Antibody variants against a DUF503 protein

The target is a DUF503 domain-containing protein from the Terrabacteria group. The binding site lies mainly on its beta strands and extends to a neighboring loop and helix. The binder is an antibody Fv, with residues numbered sequentially along VH and VL.

Target sequence: MVIGVCTLELSLPAATSLKDKRQVIKSLMARLRNEFNISVAEVGAQDQKQWAVVGVACVSSDRDYAHGLLSHVVNWVQHNRLDCDLADYQVQIM

Starting design: VH: QVQLVQSGAEVKKPGASVKVSCKASGYFFLSSYINWMRQAPGQGLEWMGWIEVQDDEPTYADKFQGRVTFTLDTSISTAYMELSRLRSDDTAVYYCARSHLYVIYPYLTYWGQGTLVTVSS VL: DVVMTQSPLSLPVTLGQPASISCRSSQSLVDSNGISNLHWYLQKPGQSPQLLIYLALDRQSGVPDRFSGSGSGTDFTLKISRVEAEDVGVYYCMQSIQLPFTFGQGTKLEIK

The predicted pose of the binder on its target:
Amino acid sequence: MVIGVCTLELSLPAATSLKDKRQVIKSLMARLRNEFNISVAEVGAQDQKQWAVVGVACVSSDRDYAHGLLSHVVNWVQHNRLDCDLADYQVQIM
Amino acid sequence: QVQLVQSGAEVKKPGASVKVSCKASGYFFLSSYINWMRQAPGQGLEWMGWIEVQDDEPTYADKFQGRVTFTLDTSISTAYMELSRLRSDDTAVYYCARSHLYVIYPYLTYWGQGTLVTVSS
Amino acid sequence: DVVMTQSPLSLPVTLGQPASISCRSSQSLVDSNGISNLHWYLQKPGQSPQLLIYLALDRQSGVPDRFSGSGSGTDFTLKISRVEAEDVGVYYCMQSIQLPFTFGQGTKLEIK
Repeated sequence: MVIGVCTLELSLPAATSLKDKRQVIKSLMARLRNEFNISVAEVGAQDQKQWAVVGVACVSSDRDYAHGLLSHVVNWVQHNRLDCDLADYQVQIM
Repeated sequence: QVQLVQSGAEVKKPGASVKVSCKASGYFFLSSYINWMRQAPGQGLEWMGWIEVQDDEPTYADKFQGRVTFTLDTSISTAYMELSRLRSDDTAVYYCARSHLYVIYPYLTYWGQGTLVTVSS
Repeated sequence: DVVMTQSPLSLPVTLGQPASISCRSSQSLVDSNGISNLHWYLQKPGQSPQLLIYLALDRQSGVPDRFSGSGSGTDFTLKISRVEAEDVGVYYCMQSIQLPFTFGQGTKLEIK
């Protein structure tokens, strides 16, 4: 059994309040849950107007499958027109 | 995107101090450790310590404890390493490097370009 | 401190041929999750190190698939399936199981 973890660092340069940022991030996480079989939550920068850190997790029996799924998550975030930018990410398979 | 830019080369005399800066861009500075390494000419890499940016908490390798100080200016996304009581064997290229804070396993992901510090009489 | 030992220290290779670099640690790098806390870096001539392989097995984004990592515990290997001119430089392994982080001595890869 492997656990894939992805950390997404998101920039929201247009956000003007914490409420605006939280609405964007909540929407992003809901869309990710609909597109992928994953667990997702905001894990850092919760009190920042223009930054968010989102964690993504998956379970698999196959390391390559977990890595592939999380790579697709990253690609989806990079290429969909979102109200935020992906500044950095990391994928760790445990 | 993620970038660490270090201050320029320094020439110092034995007994002096040097302060190297490391300016970060392209990521959320508070979600990091900033690591400091050095590499003497023709030699390998040596970890000097790190600073957890969010809580301003430095950790120093025992070899450097008492001579090195890590500080931050978060308003300009910059970390500093100051090494005191310099000796000729402190001549090296000094590097900063980022580790992510919100990961399970931190390691050295992005490196600055290095700062040559030469200590000679 | 964890001692990291690399071999060979000098590795001349013909273009297009495979290369293999070994790294051995003085104690297990496996944590309670079964993950080996071992990373590989390449320092090209005149440049700072760059991450190639993390957690023994995983390629960093942008690293060609001719690079692969293997091993667990105390014995680790970096393989290059077909050496290219841009692969020249010094390869370092590093452990992050405990502080201080420690590096191997480096393996200088050169084209014959």

Every structure here is a computational estimate, as is every gain, loss or tie; none is measured. In the starting model, VH CDR-H3 lies across the strands, touching target Thr7, Glu9 and much of the stretch from Asp88 to Met94. VH CDR-H1 reaches target Trp51, while VL meets target Arg63 and shares the strand around Gln92.

What does VH F28N do to the starting design? The mutant ranks lower. In CDR-H1, Phe28 rests against target Ala45, Gln48 and Trp51. Asparagine keeps Trp51 and hydrogen bonds to Gln48 and, through its backbone, to Glu9, but loses Ala45. Elsewhere, VH Ser31 and His100 lose contacts, while VH Val103 gains one with target Thr7. The new polar bonds apparently cannot replace a broad aromatic face.

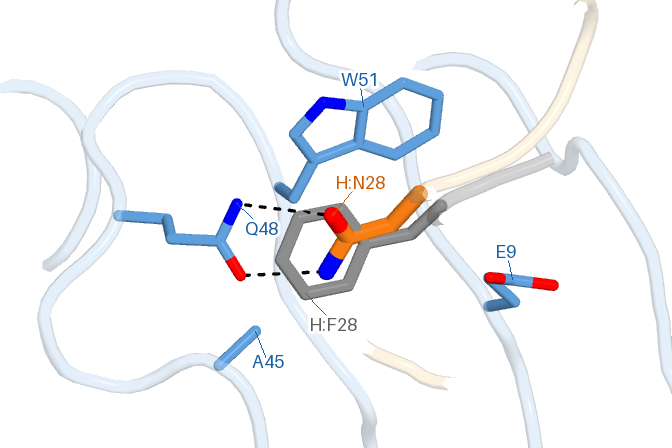
VH F28N beside target Glu9, Ala45, Gln48 and Trp51, with the old side chain in gray, the new one in orange and target residues in blue. The close-ups each come from a single predicted structure, whose polar contacts are dashed; only those that persist from model to model count as bonds in the text.

How does VH Y105N fare? It ranks far lower. Tyr105, in CDR-H3, forms a backbone hydrogen bond to target Gln92 and lies against Gln92 and Met94. The mutant cannot be placed reliably on the target, so its contacts are unknown, but the large ring may help seat this part of the loop.

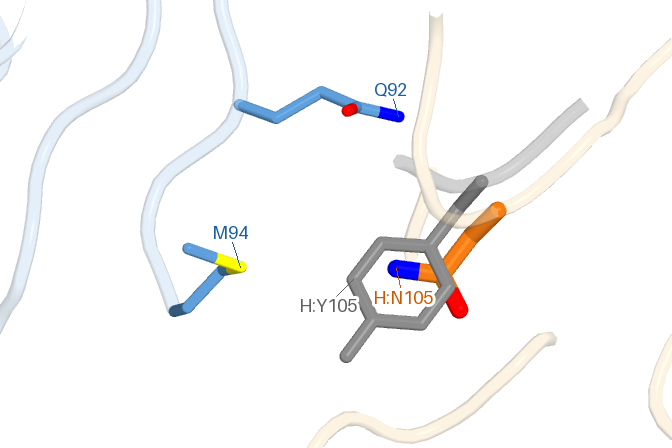
VH Y105N with target Gln92 and Met94.

What happens with VH H100A? The calculation favors it, and it is carried forward. His100, in CDR-H3, hydrogen bonds to target Glu9 and Asp88 and packs against Asp88 and Gln90. Alanine retains only the Gln90 contact, and the bond from VH Ser31 to Glu9 also goes. Polar groups must shed water to pair up, so histidine's bonds may be worth little, especially where VH Arg98 already forms salt bridges with both acids.

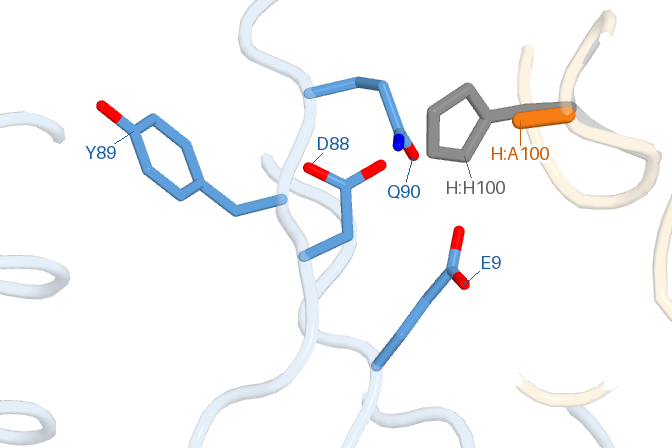
VH H100A with target Glu9, Asp88, Tyr89 and Gln90.

How does VH V103L compare with the best design so far? It is strongly disfavored. Both valine and leucine touch target Gln90 from this CDR-H3 position, but in the mutant, neighboring VH Tyr102 loses its backbone hydrogen bond to target Thr7. The longer side chain probably nudges the loop out of place.

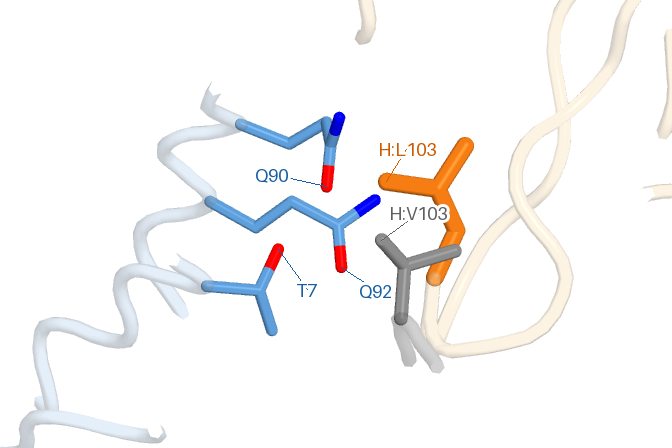
VH V103L with target Thr7, Gln90 and Gln92.

What about VH Y102R? This mutant ranks much lower. Besides its backbone bond to target Thr7, Tyr102 of CDR-H3 covers target Gly44 and Val53. With arginine, the model gives no trustworthy arrangement of the complex. A flexible, charged side chain is plausibly a poor match for that largely nonpolar patch.

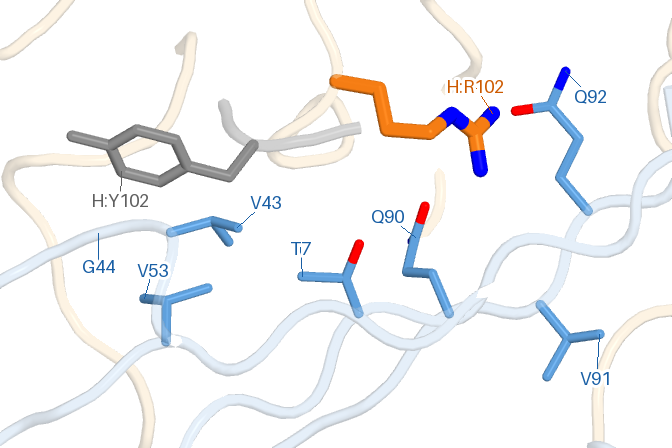
VH Y102R with target Thr7, Val43, Gly44, Val53, Gln90, Val91 and Gln92.

Where does VL I35V rank? Higher, so it joins VH H100A in the best design so far. Valine keeps the contact that isoleucine makes from CDR-L1 to target Met94, and nearby VL Asn33 now touches Met94 too. Removing a little bulk may let the loop settle more closely around the methionine.

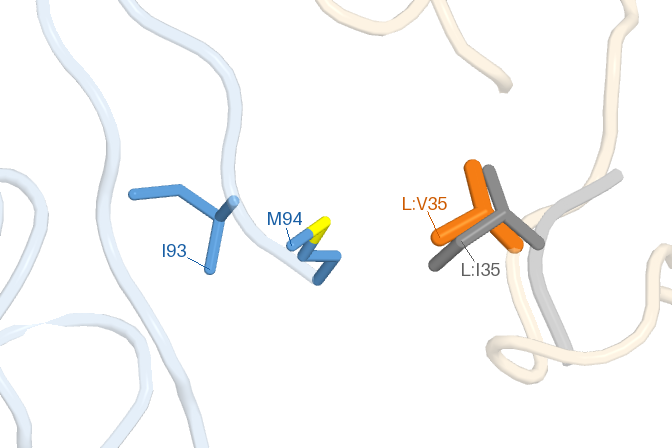
VL I35V with target Ile93 and Met94.

What is the effect of VH D55E? The ranking is about the same, and the mutation is not kept. Neither acid makes a lasting contact with the target from this CDR-H2 position, so the extra length probably has nothing to act on.

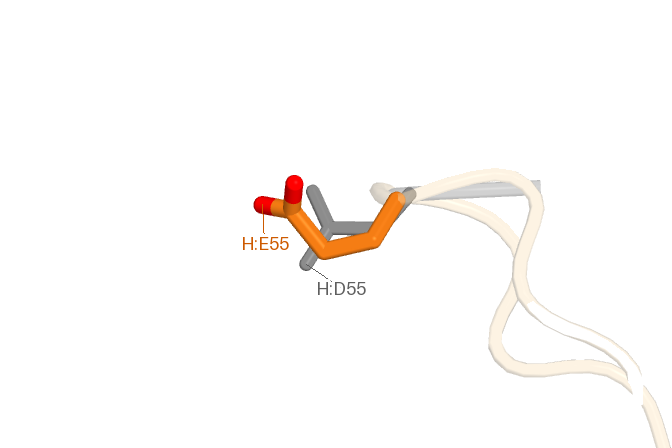
VH D55E, with no target residue near enough to draw.

How does the calculation treat VH S31A? It shows no clear preference, and Ser31 stays. In the best design so far, this CDR-H1 serine only grazes target Glu9, and alanine has no consistent contact. The hydroxyl seems dispensable, which fits the earlier loss of its hydrogen bond with VH H100A.

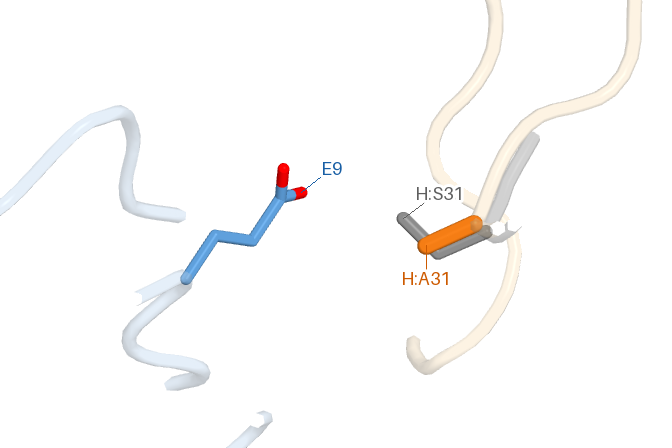
VH S31A with target Glu9.

What follows from VH Y102L? The design drops far down the ranking. Leucine preserves the backbone bond to target Thr7 and the packing against Val53, but loses Gly44. Taken with the arginine mutant, this suggests that the patch suits tyrosine's broad, flat ring, and that hydrophobicity alone is insufficient.

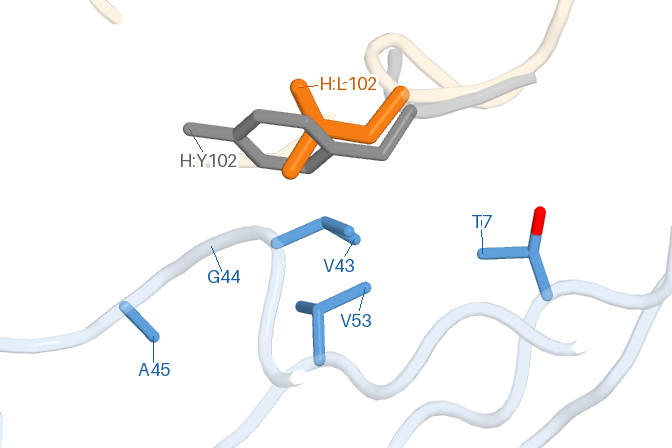
VH Y102L with target Thr7, Val43, Gly44, Ala45 and Val53.

And VH F28I? The calculation strongly disfavors it. Isoleucine touches target Glu9 and Trp51 but gives up phenylalanine's contacts with Ala45 and Gln48. A branched aliphatic group seems unable to span the surface as the ring does. It also lacks asparagine's hydrogen bond to Gln48, which may contribute to the larger penalty.

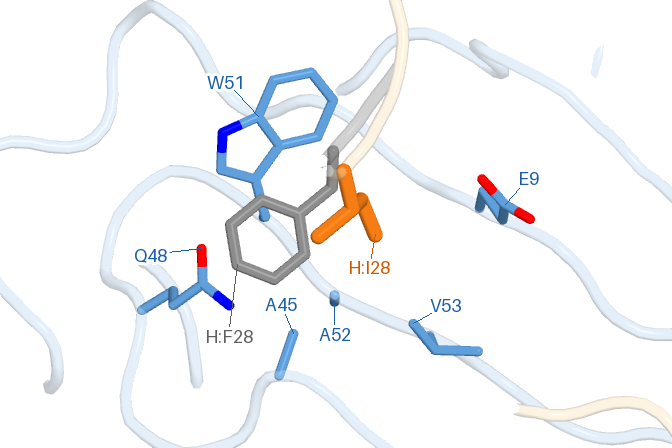
VH F28I with target Glu9, Ala45, Gln48, Trp51, Ala52 and Val53.

How does VL I97L come out? It is roughly level with the best design so far and is set aside. This CDR-L3 position has no stable contact with the target as either isoleucine or leucine, and the two are chemically much alike.

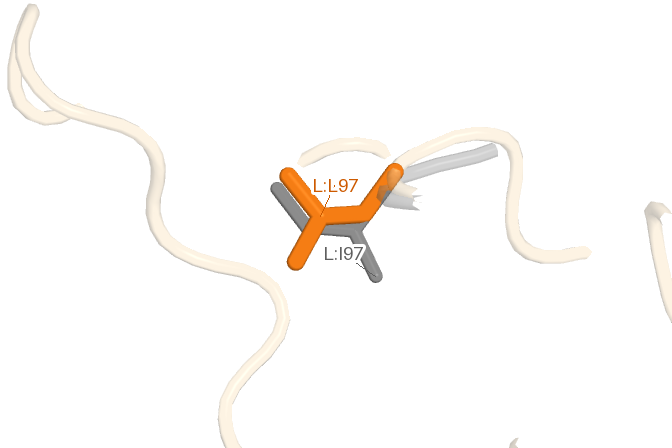
VL I97L, with no target residue within drawing range.

What does VH G26H do? The rank hardly moves, so glycine remains. Gly26, in CDR-H1, brushes target Ala87, while histidine finds no steady partner. The position appears to sit at the rim of the interface, with room for a side chain but little for it to do.

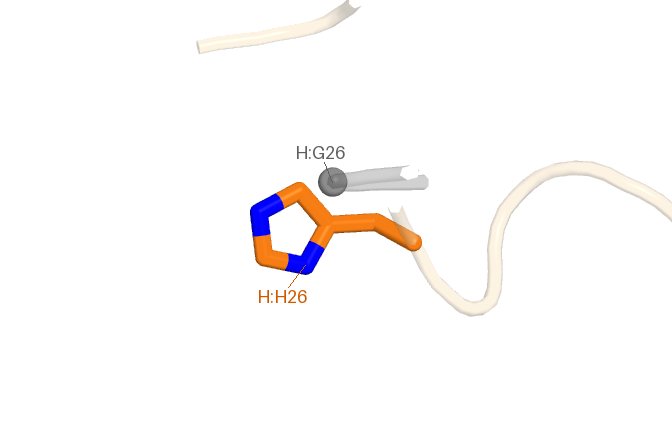
VH G26H, with no target residue close enough to show.

How does VH A100R fare? It ranks lower. Alanine simply touches target Gln90, whereas arginine adds salt bridges to Glu9 and Asp88 and hydrogen bonds to Gln90 and the Tyr89 backbone. VH Tyr107 and VL Tyr54 also gain hydrogen bonds, though VH Val103 loses its packing against target Gln90. Alanine has now outranked both histidine and arginine, suggesting that a bulky polar group here costs more than its bonds return. Crowding or repulsion from VH Arg98, which uses the same acids, could contribute.

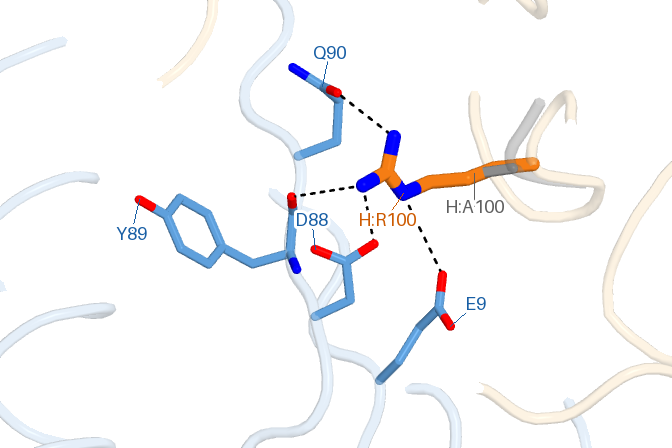
VH A100R with target Glu9, Asp88, Tyr89 and Gln90.

What comes of VH S31R? It is heavily disfavored. Ser31 sits just within reach of target Glu9, so a salt bridge might seem possible, yet the mutant yields no dependable model of the complex. Since alanine is tolerated, arginine's bulk or charge is the likely difficulty, although there are no contacts to confirm this.

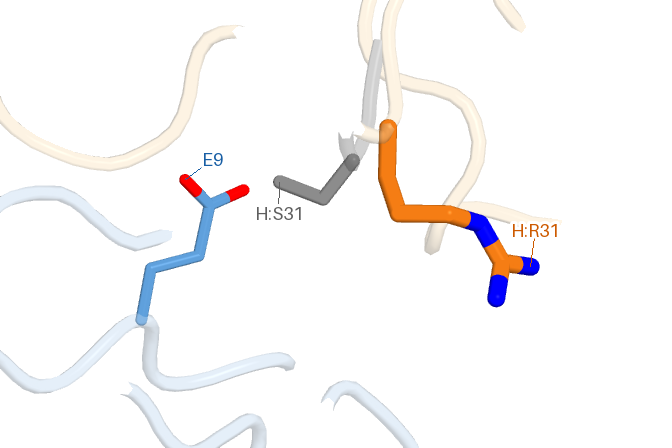
VH S31R with target Glu9.

What about VH L30G? The mutant ranks higher, and the mutation is carried forward with VH H100A and VL I35V. Neither leucine nor glycine holds a contact with the target from this CDR-H1 position, but VH Tyr102 gains packing against target Val43. Glycine may let the neighboring loops adjust, though the contacts do not show how.

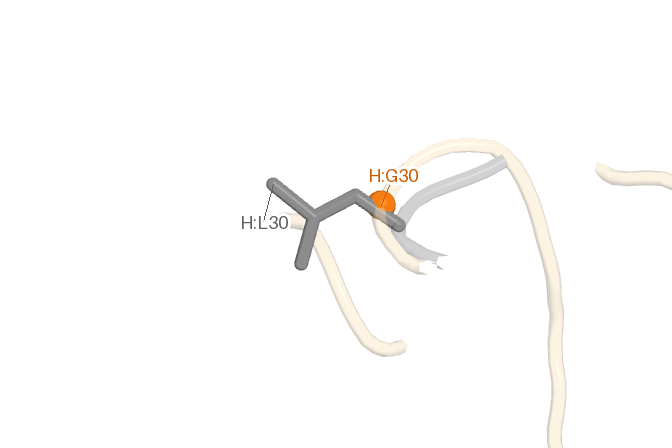
VH L30G, with no target residue near enough to appear.

Where does VL L57S land? It is about even with the best design so far, which keeps its leucine. Leu57, in CDR-L2, leans on Arg63 in the target's helix, and serine scarcely reaches it. That packing appears to contribute little.

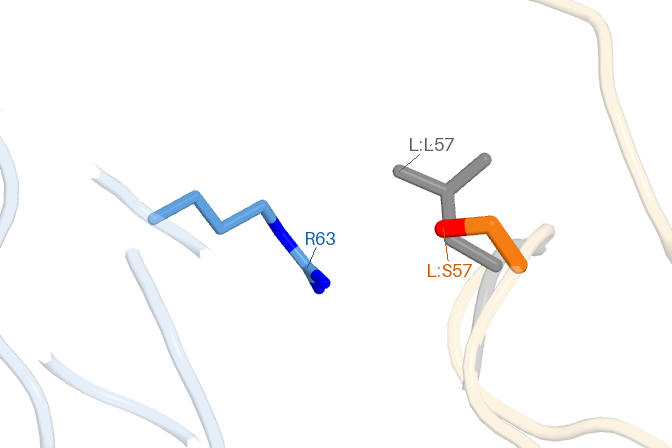
VL L57S with target Arg63.

What is the result of VH Y27F? The ranking is essentially unchanged, and tyrosine stays. Either ring makes only glancing contact with target Glu9 and Trp51 from CDR-H1, so the hydroxyl seems to matter little to the interface.

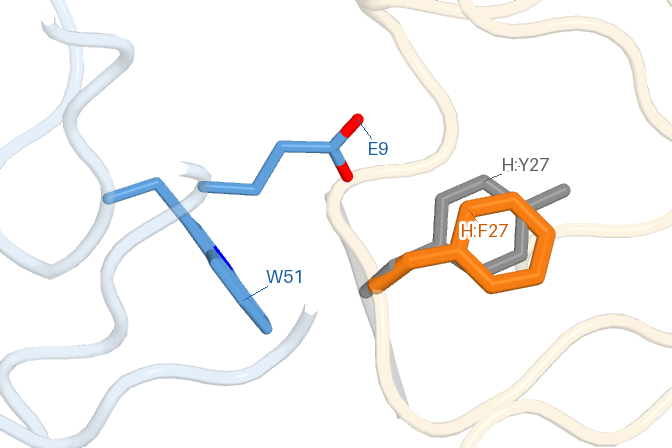
VH Y27F with target Glu9 and Trp51.

How does VH F28S compare? It is disfavored by the calculation. Serine hydrogen bonds to target Gln48 and still touches Trp51, but loses Ala45. VH Ala100 also parts from target Gln90, while VH Val103 picks up target Thr7. As with asparagine, a small polar residue seems to compensate only partly for the missing ring.

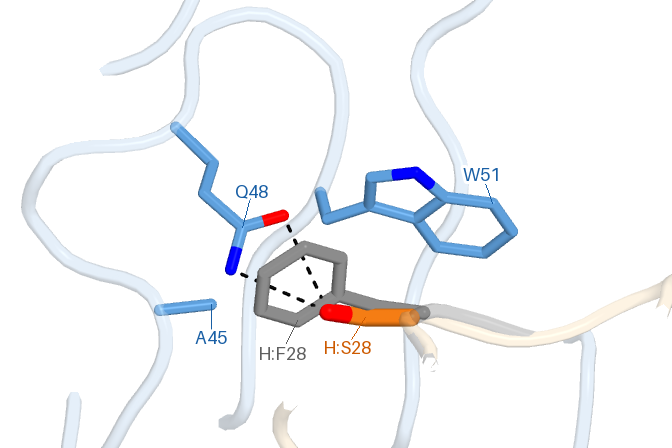
VH F28S with target Ala45, Gln48 and Trp51.

Which design ranks highest overall? It is the one combining VH L30G, VH H100A and VL I35V. It ranks far above the starting design, and its interface is predicted with confidence.

Its sequence: VH: QVQLVQSGAEVKKPGASVKVSCKASGYFFGSSYINWMRQAPGQGLEWMGWIEVQDDEPTYADKFQGRVTFTLDTSISTAYMELSRLRSDDTAVYYCARSALYVIYPYLTYWGQGTLVTVSS VL: DVVMTQSPLSLPVTLGQPASISCRSSQSLVDSNGVSNLHWYLQKPGQSPQLLIYLALDRQSGVPDRFSGSGSGTDFTLKISRVEAEDVGVYYCMQSIQLPFTFGQGTKLEIK

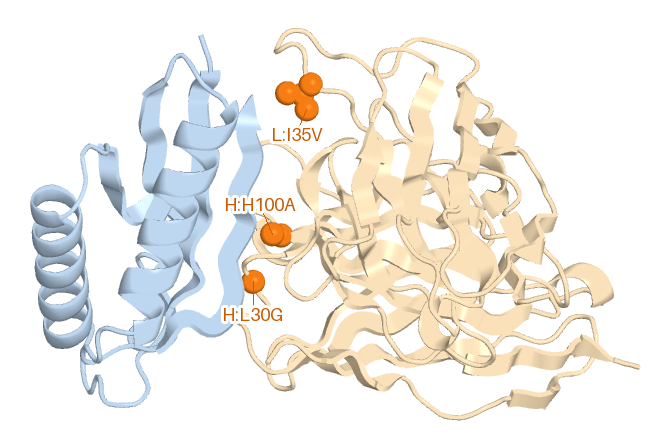
The whole final complex, with the target in pale blue, the binder in pale orange and the changes VH L30G, VH H100A and VL I35V as orange spheres.

What does this target want from a binder? The predictions favor a CDR-H3 that lies along the strands, with backbone hydrogen bonds from VH Tyr102 to target Thr7 and from VH Ile104 and Tyr105 to target Gln92. They also favor aromatic side chains over every replacement tried at the main packing sites: VH Phe28 on target Ala45, Gln48 and Trp51, VH Tyr102 on target Val43, Gly44 and Val53, and VH Tyr105 on target Gln92.

Around those rings, compact residues are preferred: VH Ala100 and Val103 against target Gln90, VL Val35 against target Met94, glycine at VH position 30, and serine or alanine at VH position 31. The modelled interface also includes salt bridges from VH Arg98 to target Glu9 and Asp88 and from VL Asp58 to target Arg63. VH Tyr110, VL Tyr54 and VL Ser61 hydrogen bond to target Asp88, Val91 and Tyr89, respectively. No mutant tests these salt bridges and hydrogen bonds directly.

The predictions argue against trading the key rings for polar or aliphatic groups, lengthening VH Val103 to leucine, or placing arginine at VH position 31 or 100 merely because a target acid is near. Most changes at the rim make little difference. On this surface, close fit appears to do more for predicted binding than additional polar contacts.